Student: The target is a bacterial DUF1642 domain-containing protein.

Target sequence: MKIEIQDKLNKLALKKSIPFCYGCYQDAPTGRCNICGSDDLMNRLPGVGCEYGQEWIISHILETELSPVDIEEAFEESIRQIYPEETKVGWMTFDTVTLMKSQDPVSWNIAKSEWESQEEEDGTIISFDNGATYYWYSDLEKFVDDQEA

Starting minibinder: GKHFRFSFGGDTKEIIDELPDLHKEVRRLAENAGGKSKKLISKLEKKFRQLQGLFLEAKENEDNGESVEEYEEEMAETLEEILELIEEIESQ

Backbone model:
Amino acid sequence: MKIEIQDKLNKLALKKSIPFCYGCYQDAPTGRCNICGSDDLMNRLPGVGCEYGQEWIISHILETELSPVDIEEAFEESIRQIYPEETKVGWMTFDTVTLMKSQDPVSWNIAKSEWESQEEEDGTIISFDNGATYYWYSDLEKFVDDQEA
Amino acid sequence: GKHFRFSFGGDTKEIIDELPDLHKEVRRLAENAGGKSKKLISKLEKKFRQLQGLFLEAKENEDNGESVEEYEEEMAETLEEILELIEEIESQ
């Protein structure tokens, strides 16, 4: 993901959060806990929770602002762009994707997983929760641009 | 220390005192998760953060002299869901 987009998302996450001392279980808005003196702080998102880092906050924000990638649907669409919409076996005509999924679901799931990994490696889809949810990079770009307008 | 008590009953009271230990267990599971558990781990992390949020809201109400009774049942329910998710993840 472009550093510029990542930086803007990180700034948004920090703006919405408060430093939090986990050891004393309280906010530390100055960046240091006034009870134990710790500067090893989590981020707290009011009304949501606390944890280290910004990615979980970004994930929370995007969950309400964007639609996640439907991996199954996106993979099916990629297959439809490569193969004929219909496949003939003798006198019978089948929807190609339906036939592939029904006849070899193990191979289908392996290919889907490989597609997902390649799209993530290429930066086309992005996750902020270790691959549980993905967003289109193009949607992230639009979202960041809209925050600046 | 500064731990905050609620009238949850025995097991619930003990868990409030152990929120940091429960958080540590959630992190351990997340660090060790395989690909098949990604969705469950994300769900567990969200549920644990929900429990933290409820606890912090209840603490703020108590500090202001306000009732915390409405949080007690919801925290107990959230904790039960967390424990169920942990069991499901560990059965993977």

Tutor: All structures and outcomes here are computed rather than measured, with effects on binding inferred from models of the complex.

Student: The first step swaps Ser42Asn and Glu57Tyr in the binder's second helix. Ser42 grazes target Asp129 and Ala132, and Glu57 grazes target Gly47. What happens?

Tutor: The variant comes out behind in the prediction and has no reliable placement on the target. Such faint original contacts don't explain why.

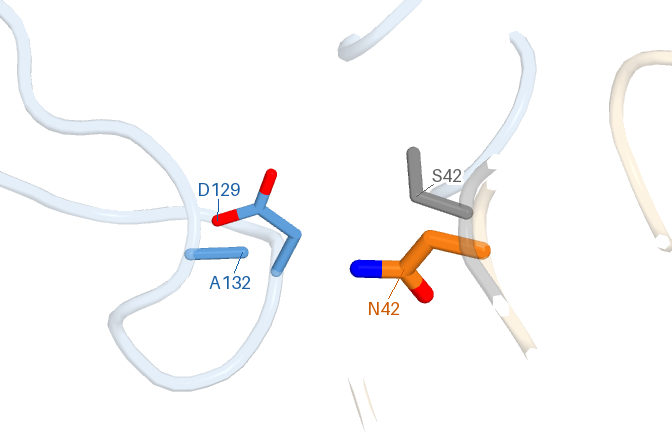
Ser42Asn beside target Asp129 and Ala132, with the old side chain gray, the new one orange and target residues blue. Throughout, dashed lines are the polar contacts of just the one model drawn; a bond that most other predictions lack is treated as absent in the text.

Student: What about Arg27Glu with Phe55His? In the first helix, Arg27 forms a salt bridge with target Glu51; in the second, Phe55 rests against target Tyr25.

Tutor: Predicted affinity decreases, and the binding geometry becomes uncertain. Glutamate would face a like charge, and histidine offers less hydrophobic surface, so either could be responsible.

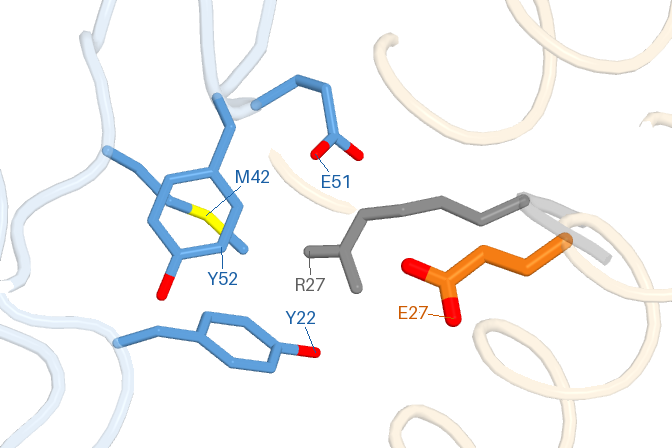
Arg27Glu with target Tyr22, Met42, Glu51 and Tyr52.

Student: Suppose those positions become Arg27Tyr and Phe55Met, along with Lys38Glu, whose lysine lies against target Gly131?

Tutor: The modelled interaction gets weaker, with no dependable arrangement. Tyrosine cannot supply the charge for Glu51, though the other swaps may also contribute.

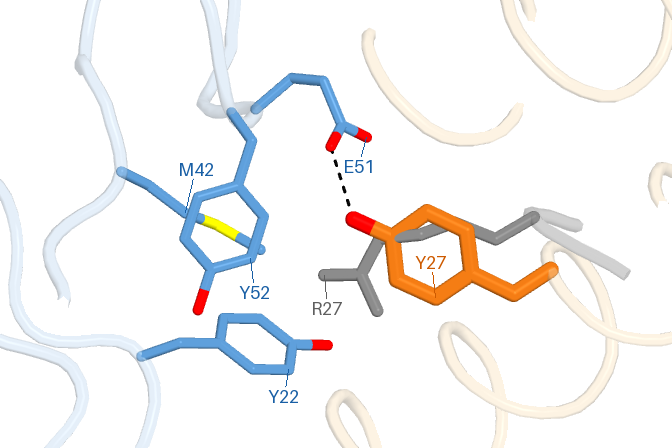
Arg27Tyr near target Glu51 and Tyr22.

Student: And Phe8Tyr, in a binder loop that makes no lasting contact with the target?

Tutor: Predicted affinity is essentially unchanged. Tyrosine also stays clear of the target, so its hydroxyl presumably finds no partner there.

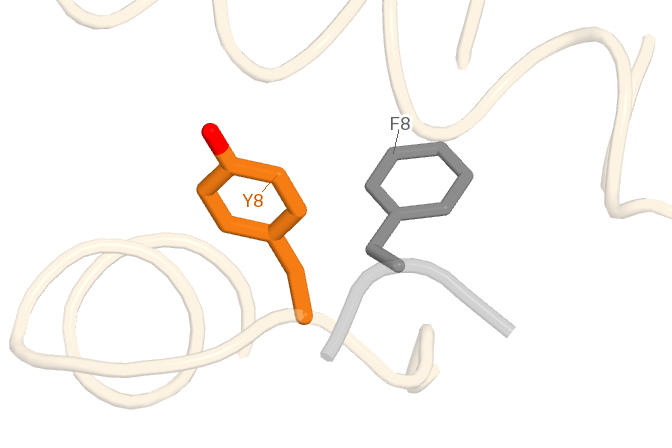
Phe8Tyr, with no target residue close enough to draw.

Student: Next come Pro20Leu, Lys39Phe and Gln52Phe. Pro20 touches target Tyr22, Lys39 hydrogen-bonds to the backbone of target Ala132, and Gln52 both touches target Cys50 and bonds to its backbone.

Tutor: Together they are predicted to destabilize the complex, leaving its geometry unresolved. Neither phenylalanine side chain can make those hydrogen bonds, and either might crowd its site.

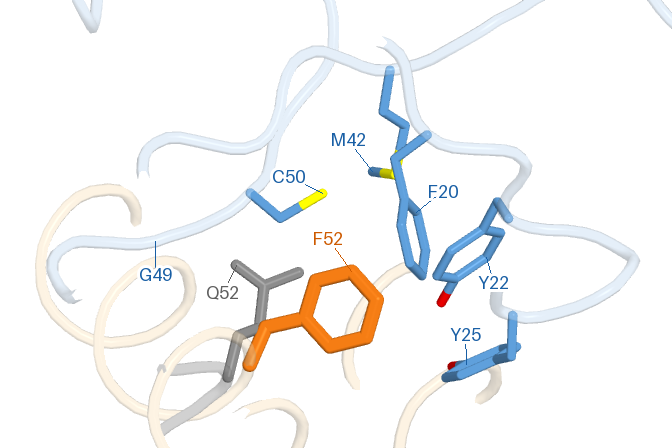
Gln52Phe among target Phe20, Tyr22, Tyr25 and Cys50.

Student: How do His23Leu and Arg27Leu fare? His23 leans on target Tyr22 and hydrogen-bonds to it and to Glu51, Arg27's partner.

Tutor: Predicted affinity decreases sharply, and the binder finds no convincing position. Two leucines would strip Glu51 of both polar partners, a plausible cause.

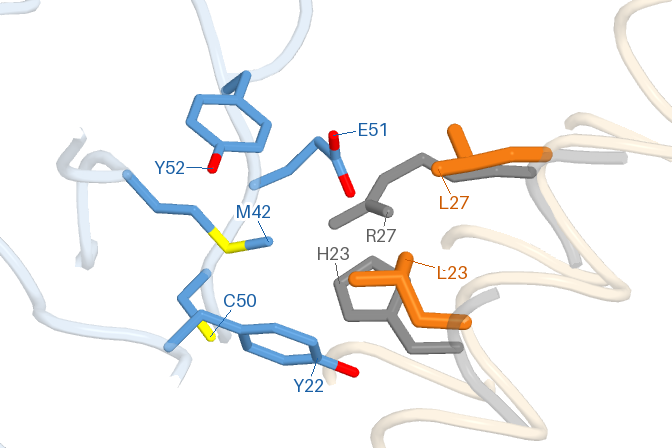
His23Leu and Arg27Leu near target Tyr22 and Glu51, laid onto the earlier design's pose.

Student: What if Arg27Leu is paired with Lys38Trp, changing the residues that meet target Glu51 and Gly131?

Tutor: This variant comes out far behind in the prediction, without a trustworthy fit. Two positive charges vanish and a bulky ring arrives by a target loop; their effects can't be separated.

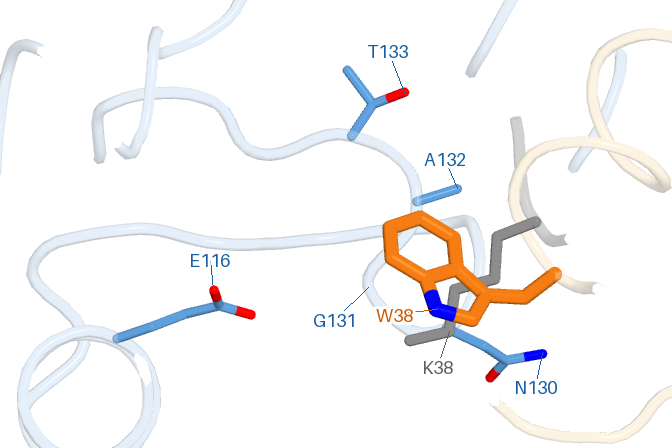
Lys38Trp near target Glu116, Asn130, Gly131 and Ala132.

Student: Take Lys39Gln alone, where lysine bonds to the backbone of target Ala132.

Tutor: The modelled interaction is about as strong as before. Glutamine keeps the hydrogen bond and also nestles against Ala132, suggesting that the charge is dispensable here.

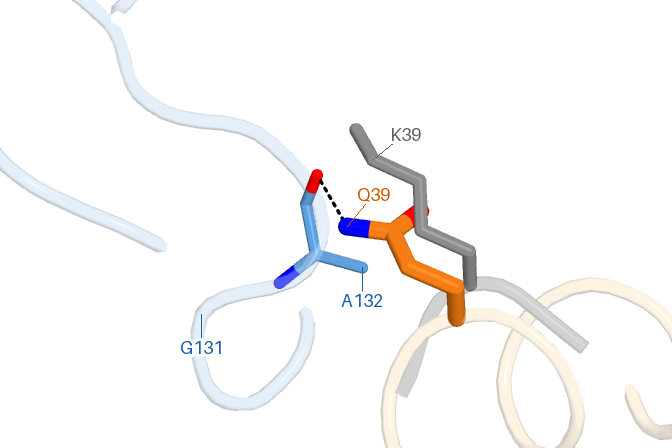
Lys39Gln beside target Gly131 and Ala132.

Student: And Leu56Trp? That leucine in the second helix sits against target Phe20 and Tyr25.

Tutor: It comes out roughly level in the prediction. Tryptophan keeps target Phe20 but trades Tyr25 for Arg44. Binder Phe55 also loses Tyr25, while Pro20 shifts onto it from Tyr22 and His23 gains contacts with target Tyr25 and Cys50. The gains and losses seem to cancel.

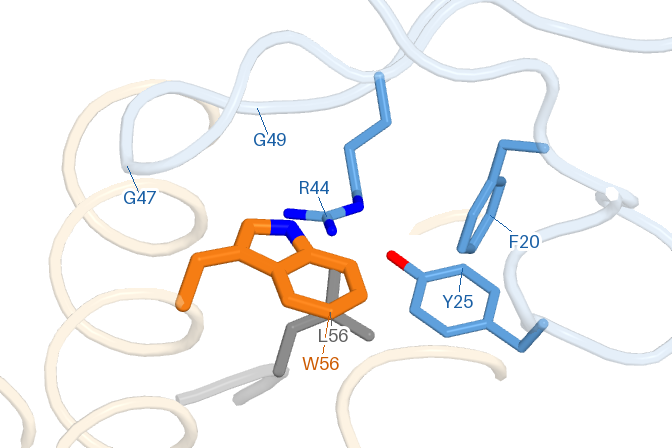
Leu56Trp among target Phe20, Tyr25 and Arg44.

Student: Now His23Tyr with Arg27Asn, replacing both binder partners of target Glu51, one of which also holds Tyr22.

Tutor: The modelled interaction weakens, and the docking is uncertain. Both replacements can hydrogen-bond, so polarity alone appears insufficient; reach and charge may matter. The starting design remains the current lead.

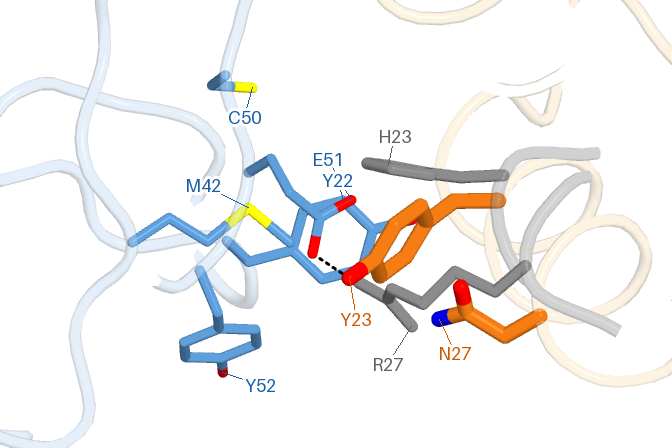
His23Tyr and Arg27Asn near target Tyr22 and Glu51.

Student: What of Arg5Asn, Phe8Tyr and Gly53Ala? The first two are in a binder loop, the third in the second helix, and none of the old residues steadily touches the target.

Tutor: Predicted affinity increases greatly, and this becomes the current lead, with all three swaps. The loop residues still make no steady contact, but Ala53 meets target Gly47 and Val48. Its methyl probably fills a small gap, and alanine favors a helix more than glycine does. Phe8Tyr alone made little difference, but a contribution from Arg5Asn can't be excluded.

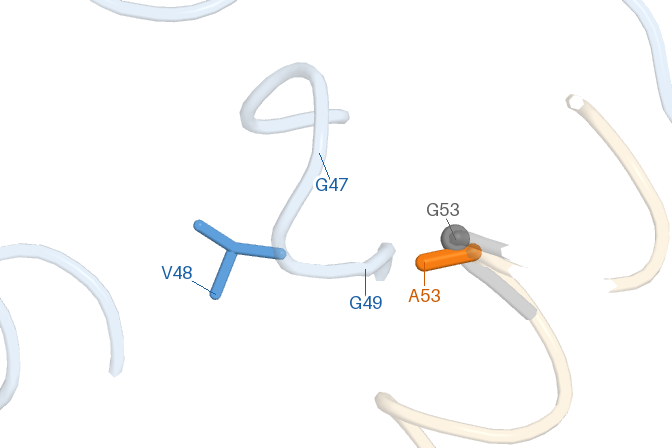
Gly53Ala facing target Gly47, Val48 and Gly49.

Student: From there, what does Ala53Ile do at that contact with target Gly47 and Val48?

Tutor: It is predicted to destabilize the complex severely, and no reliable arrangement emerges. The helix seems to lie too close to the target here for a larger, branched side chain.

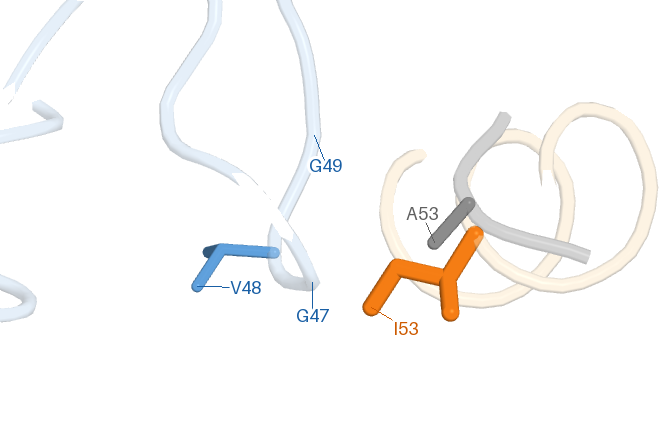
Ala53Ile facing target Gly47, Val48 and Gly49.

Student: Consider Ile16Phe, Lys24Tyr and Gln52Val. In the current lead, Ile16 contacts target Tyr25 and Lys24 brushes target Tyr22. Gln52 lies against target Cys50, bonding to its backbone and to Tyr25.

Tutor: The modelled interaction gets much weaker. Phe16 still meets Tyr25, but Tyr24 has no steady partner, and Val52 only skims Cys50, without either hydrogen bond. Binder Arg49 and Leu56 pick up target Glu51 and Arg44 respectively, while Ala53 loses target Gly47. Valine may be too short, though it isn't tested alone.

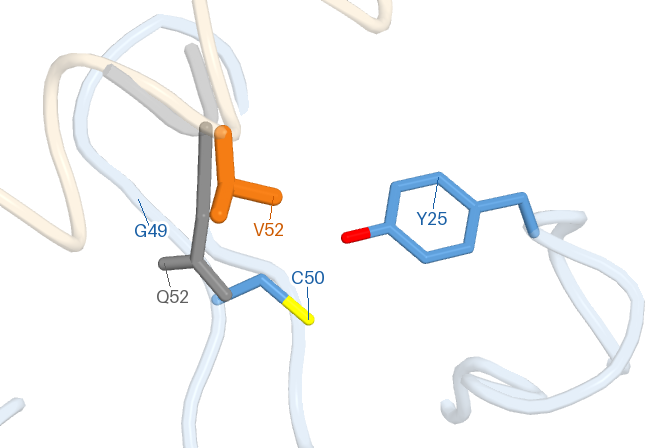
Gln52Val near target Tyr25, Gly49 and Cys50.

Student: And Gln50Lys, where the binder's glutamine just brushes target Val48?

Tutor: Predicted affinity hardly moves. Lysine makes the same glancing contact, so this position probably contributes little.

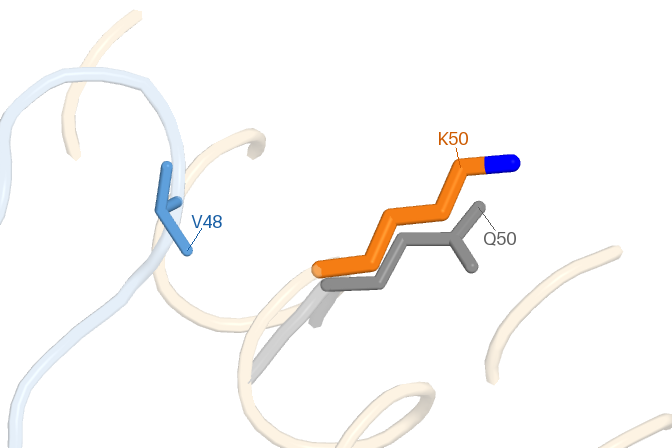
Gln50Lys beside target Val48.

Student: How about Arg27Gln, Lys38Leu and Ala53Val? The old residues meet target Glu51, Gly131, and Gly47 with Val48, respectively.

Tutor: The prediction puts this far behind, with the binder's placement in doubt. Valine may crowd position 53, as isoleucine seems to, but losing the salt bridge or the lysine could also matter.

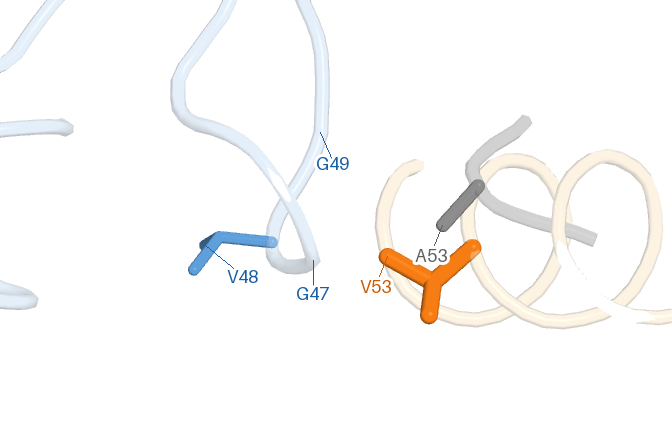
Ala53Val facing target Gly47, Val48 and Gly49.

Student: What does Gln52Met do, replacing the hydrogen-bond partner of target Tyr25 and the Cys50 backbone?

Tutor: It is predicted to stabilize the complex and joins the current lead. Methionine gives up those bonds and settles against target Tyr22 and Cys50. Binder Lys59 gains target Tyr25, while Leu19, Pro20 and Arg49 lose their packing with target Tyr25, Tyr22 and Gly49 respectively. A long, flexible, hydrophobic chain apparently suits this aromatic patch, perhaps fitting where valine is too short and phenylalanine too bulky.

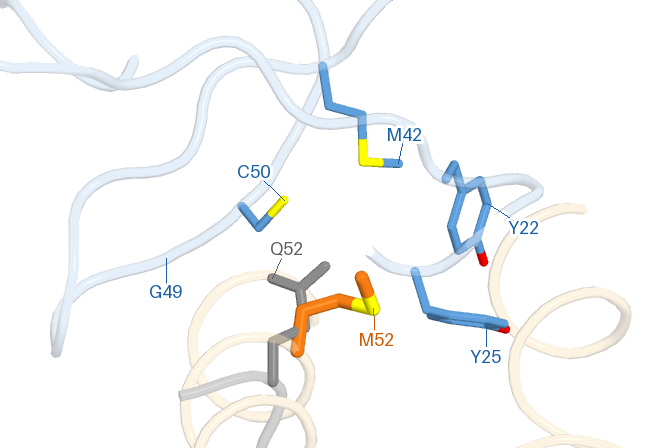
Gln52Met among target Tyr22, Tyr25 and Cys50.

Student: And Lys46Ile, at the second helix's salt bridge with target Glu63?

Tutor: Predicted affinity decreases steeply, and the model can't place the binder with confidence. Isoleucine cannot pair with a carboxylate, and since this swap comes alone, it suggests that the bridge is an important anchor.

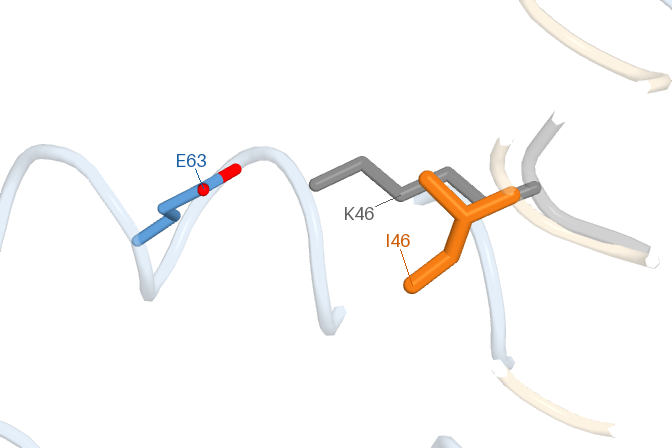
Lys46Ile near target Glu63, laid onto the earlier design's pose.

Student: What about Phe4Leu with Pro20Lys? Phe4 is in a binder loop without steady target contact, and Pro20 now only grazes target Tyr22 and Tyr25.

Tutor: The pair comes out ahead in the prediction, and both are kept. Leu4 stays off the target, while Lys20 lies along both tyrosines and hydrogen-bonds to the backbone of target Gly23. Binder Leu19 regains target Tyr25, which Lys59 loses, and Met52 trades target Tyr22 for Phe20. Lysine's long stem and polar tip offer a likely explanation, though Phe4Leu may share the credit.

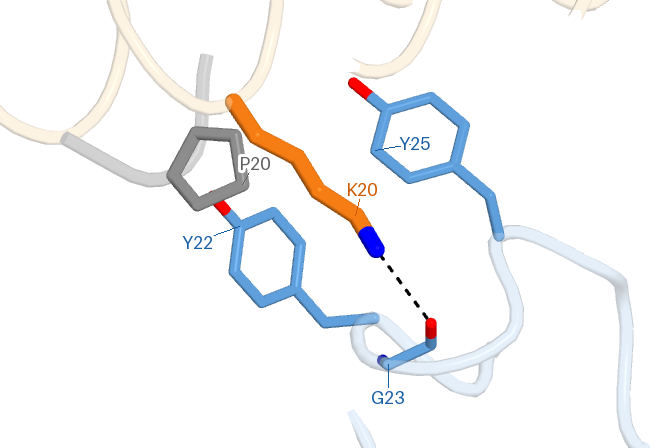
Pro20Lys beside target Tyr22, Gly23 and Tyr25.

Student: Which design is best overall?

Tutor: That one, carrying Phe4Leu, Arg5Asn, Phe8Tyr, Pro20Lys, Gln52Met and Gly53Ala. It is predicted to bind far more strongly than the start, with a confidently modelled interface.

Final sequence: GKHLNFSYGGDTKEIIDELKDLHKEVRRLAENAGGKSKKLISKLEKKFRQLMALFLEAKENEDNGESVEEYEEEMAETLEEILELIEEIESQ

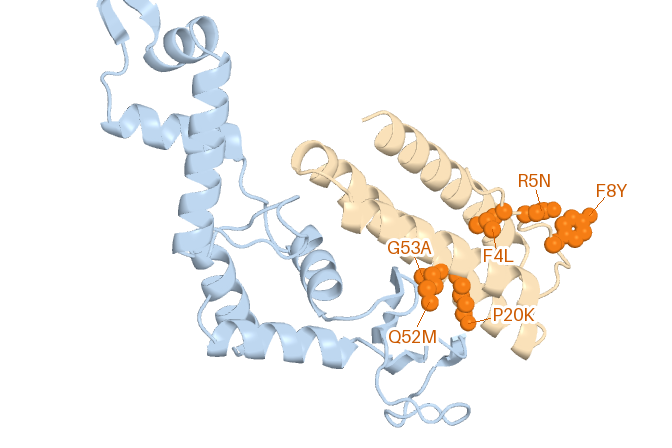
The whole final complex, target pale blue and binder pale orange, with side chains that differ from the start as orange spheres.

Student: So what does this target want from a binder?

Tutor: The predictions favor a hydrophobic center ringed by charged partners. Binder Ile16, Leu19, Met52, Phe55 and Leu56 gather around target Tyr25, with Met52 and Leu56 also covering target Phe20. Position 52 does best with flexible methionine, and position 53 with small alanine against target Val48 and Gly49. Lysine at 20 appears to suit the target's two tyrosines and nearby backbone.

Around that center, the predictions favor binder Lys46 opposite target Glu63, and His23 and Arg27 opposite target Glu51, although those two only ever change alongside other swaps. The final model adds salt bridges from binder Lys38 to target Glu116 and from binder Glu60 to target Arg44, and sets binder Arg49 against target Glu51 and Trp56. Binder positions 8, 39 and 50 tolerate the modest swaps tried, and tryptophan at 56 brings no net gain. What the predictions disfavor is removing the positive partners of the target's glutamates, putting a branched side chain at 53 and, less certainly, shortening the one at 52.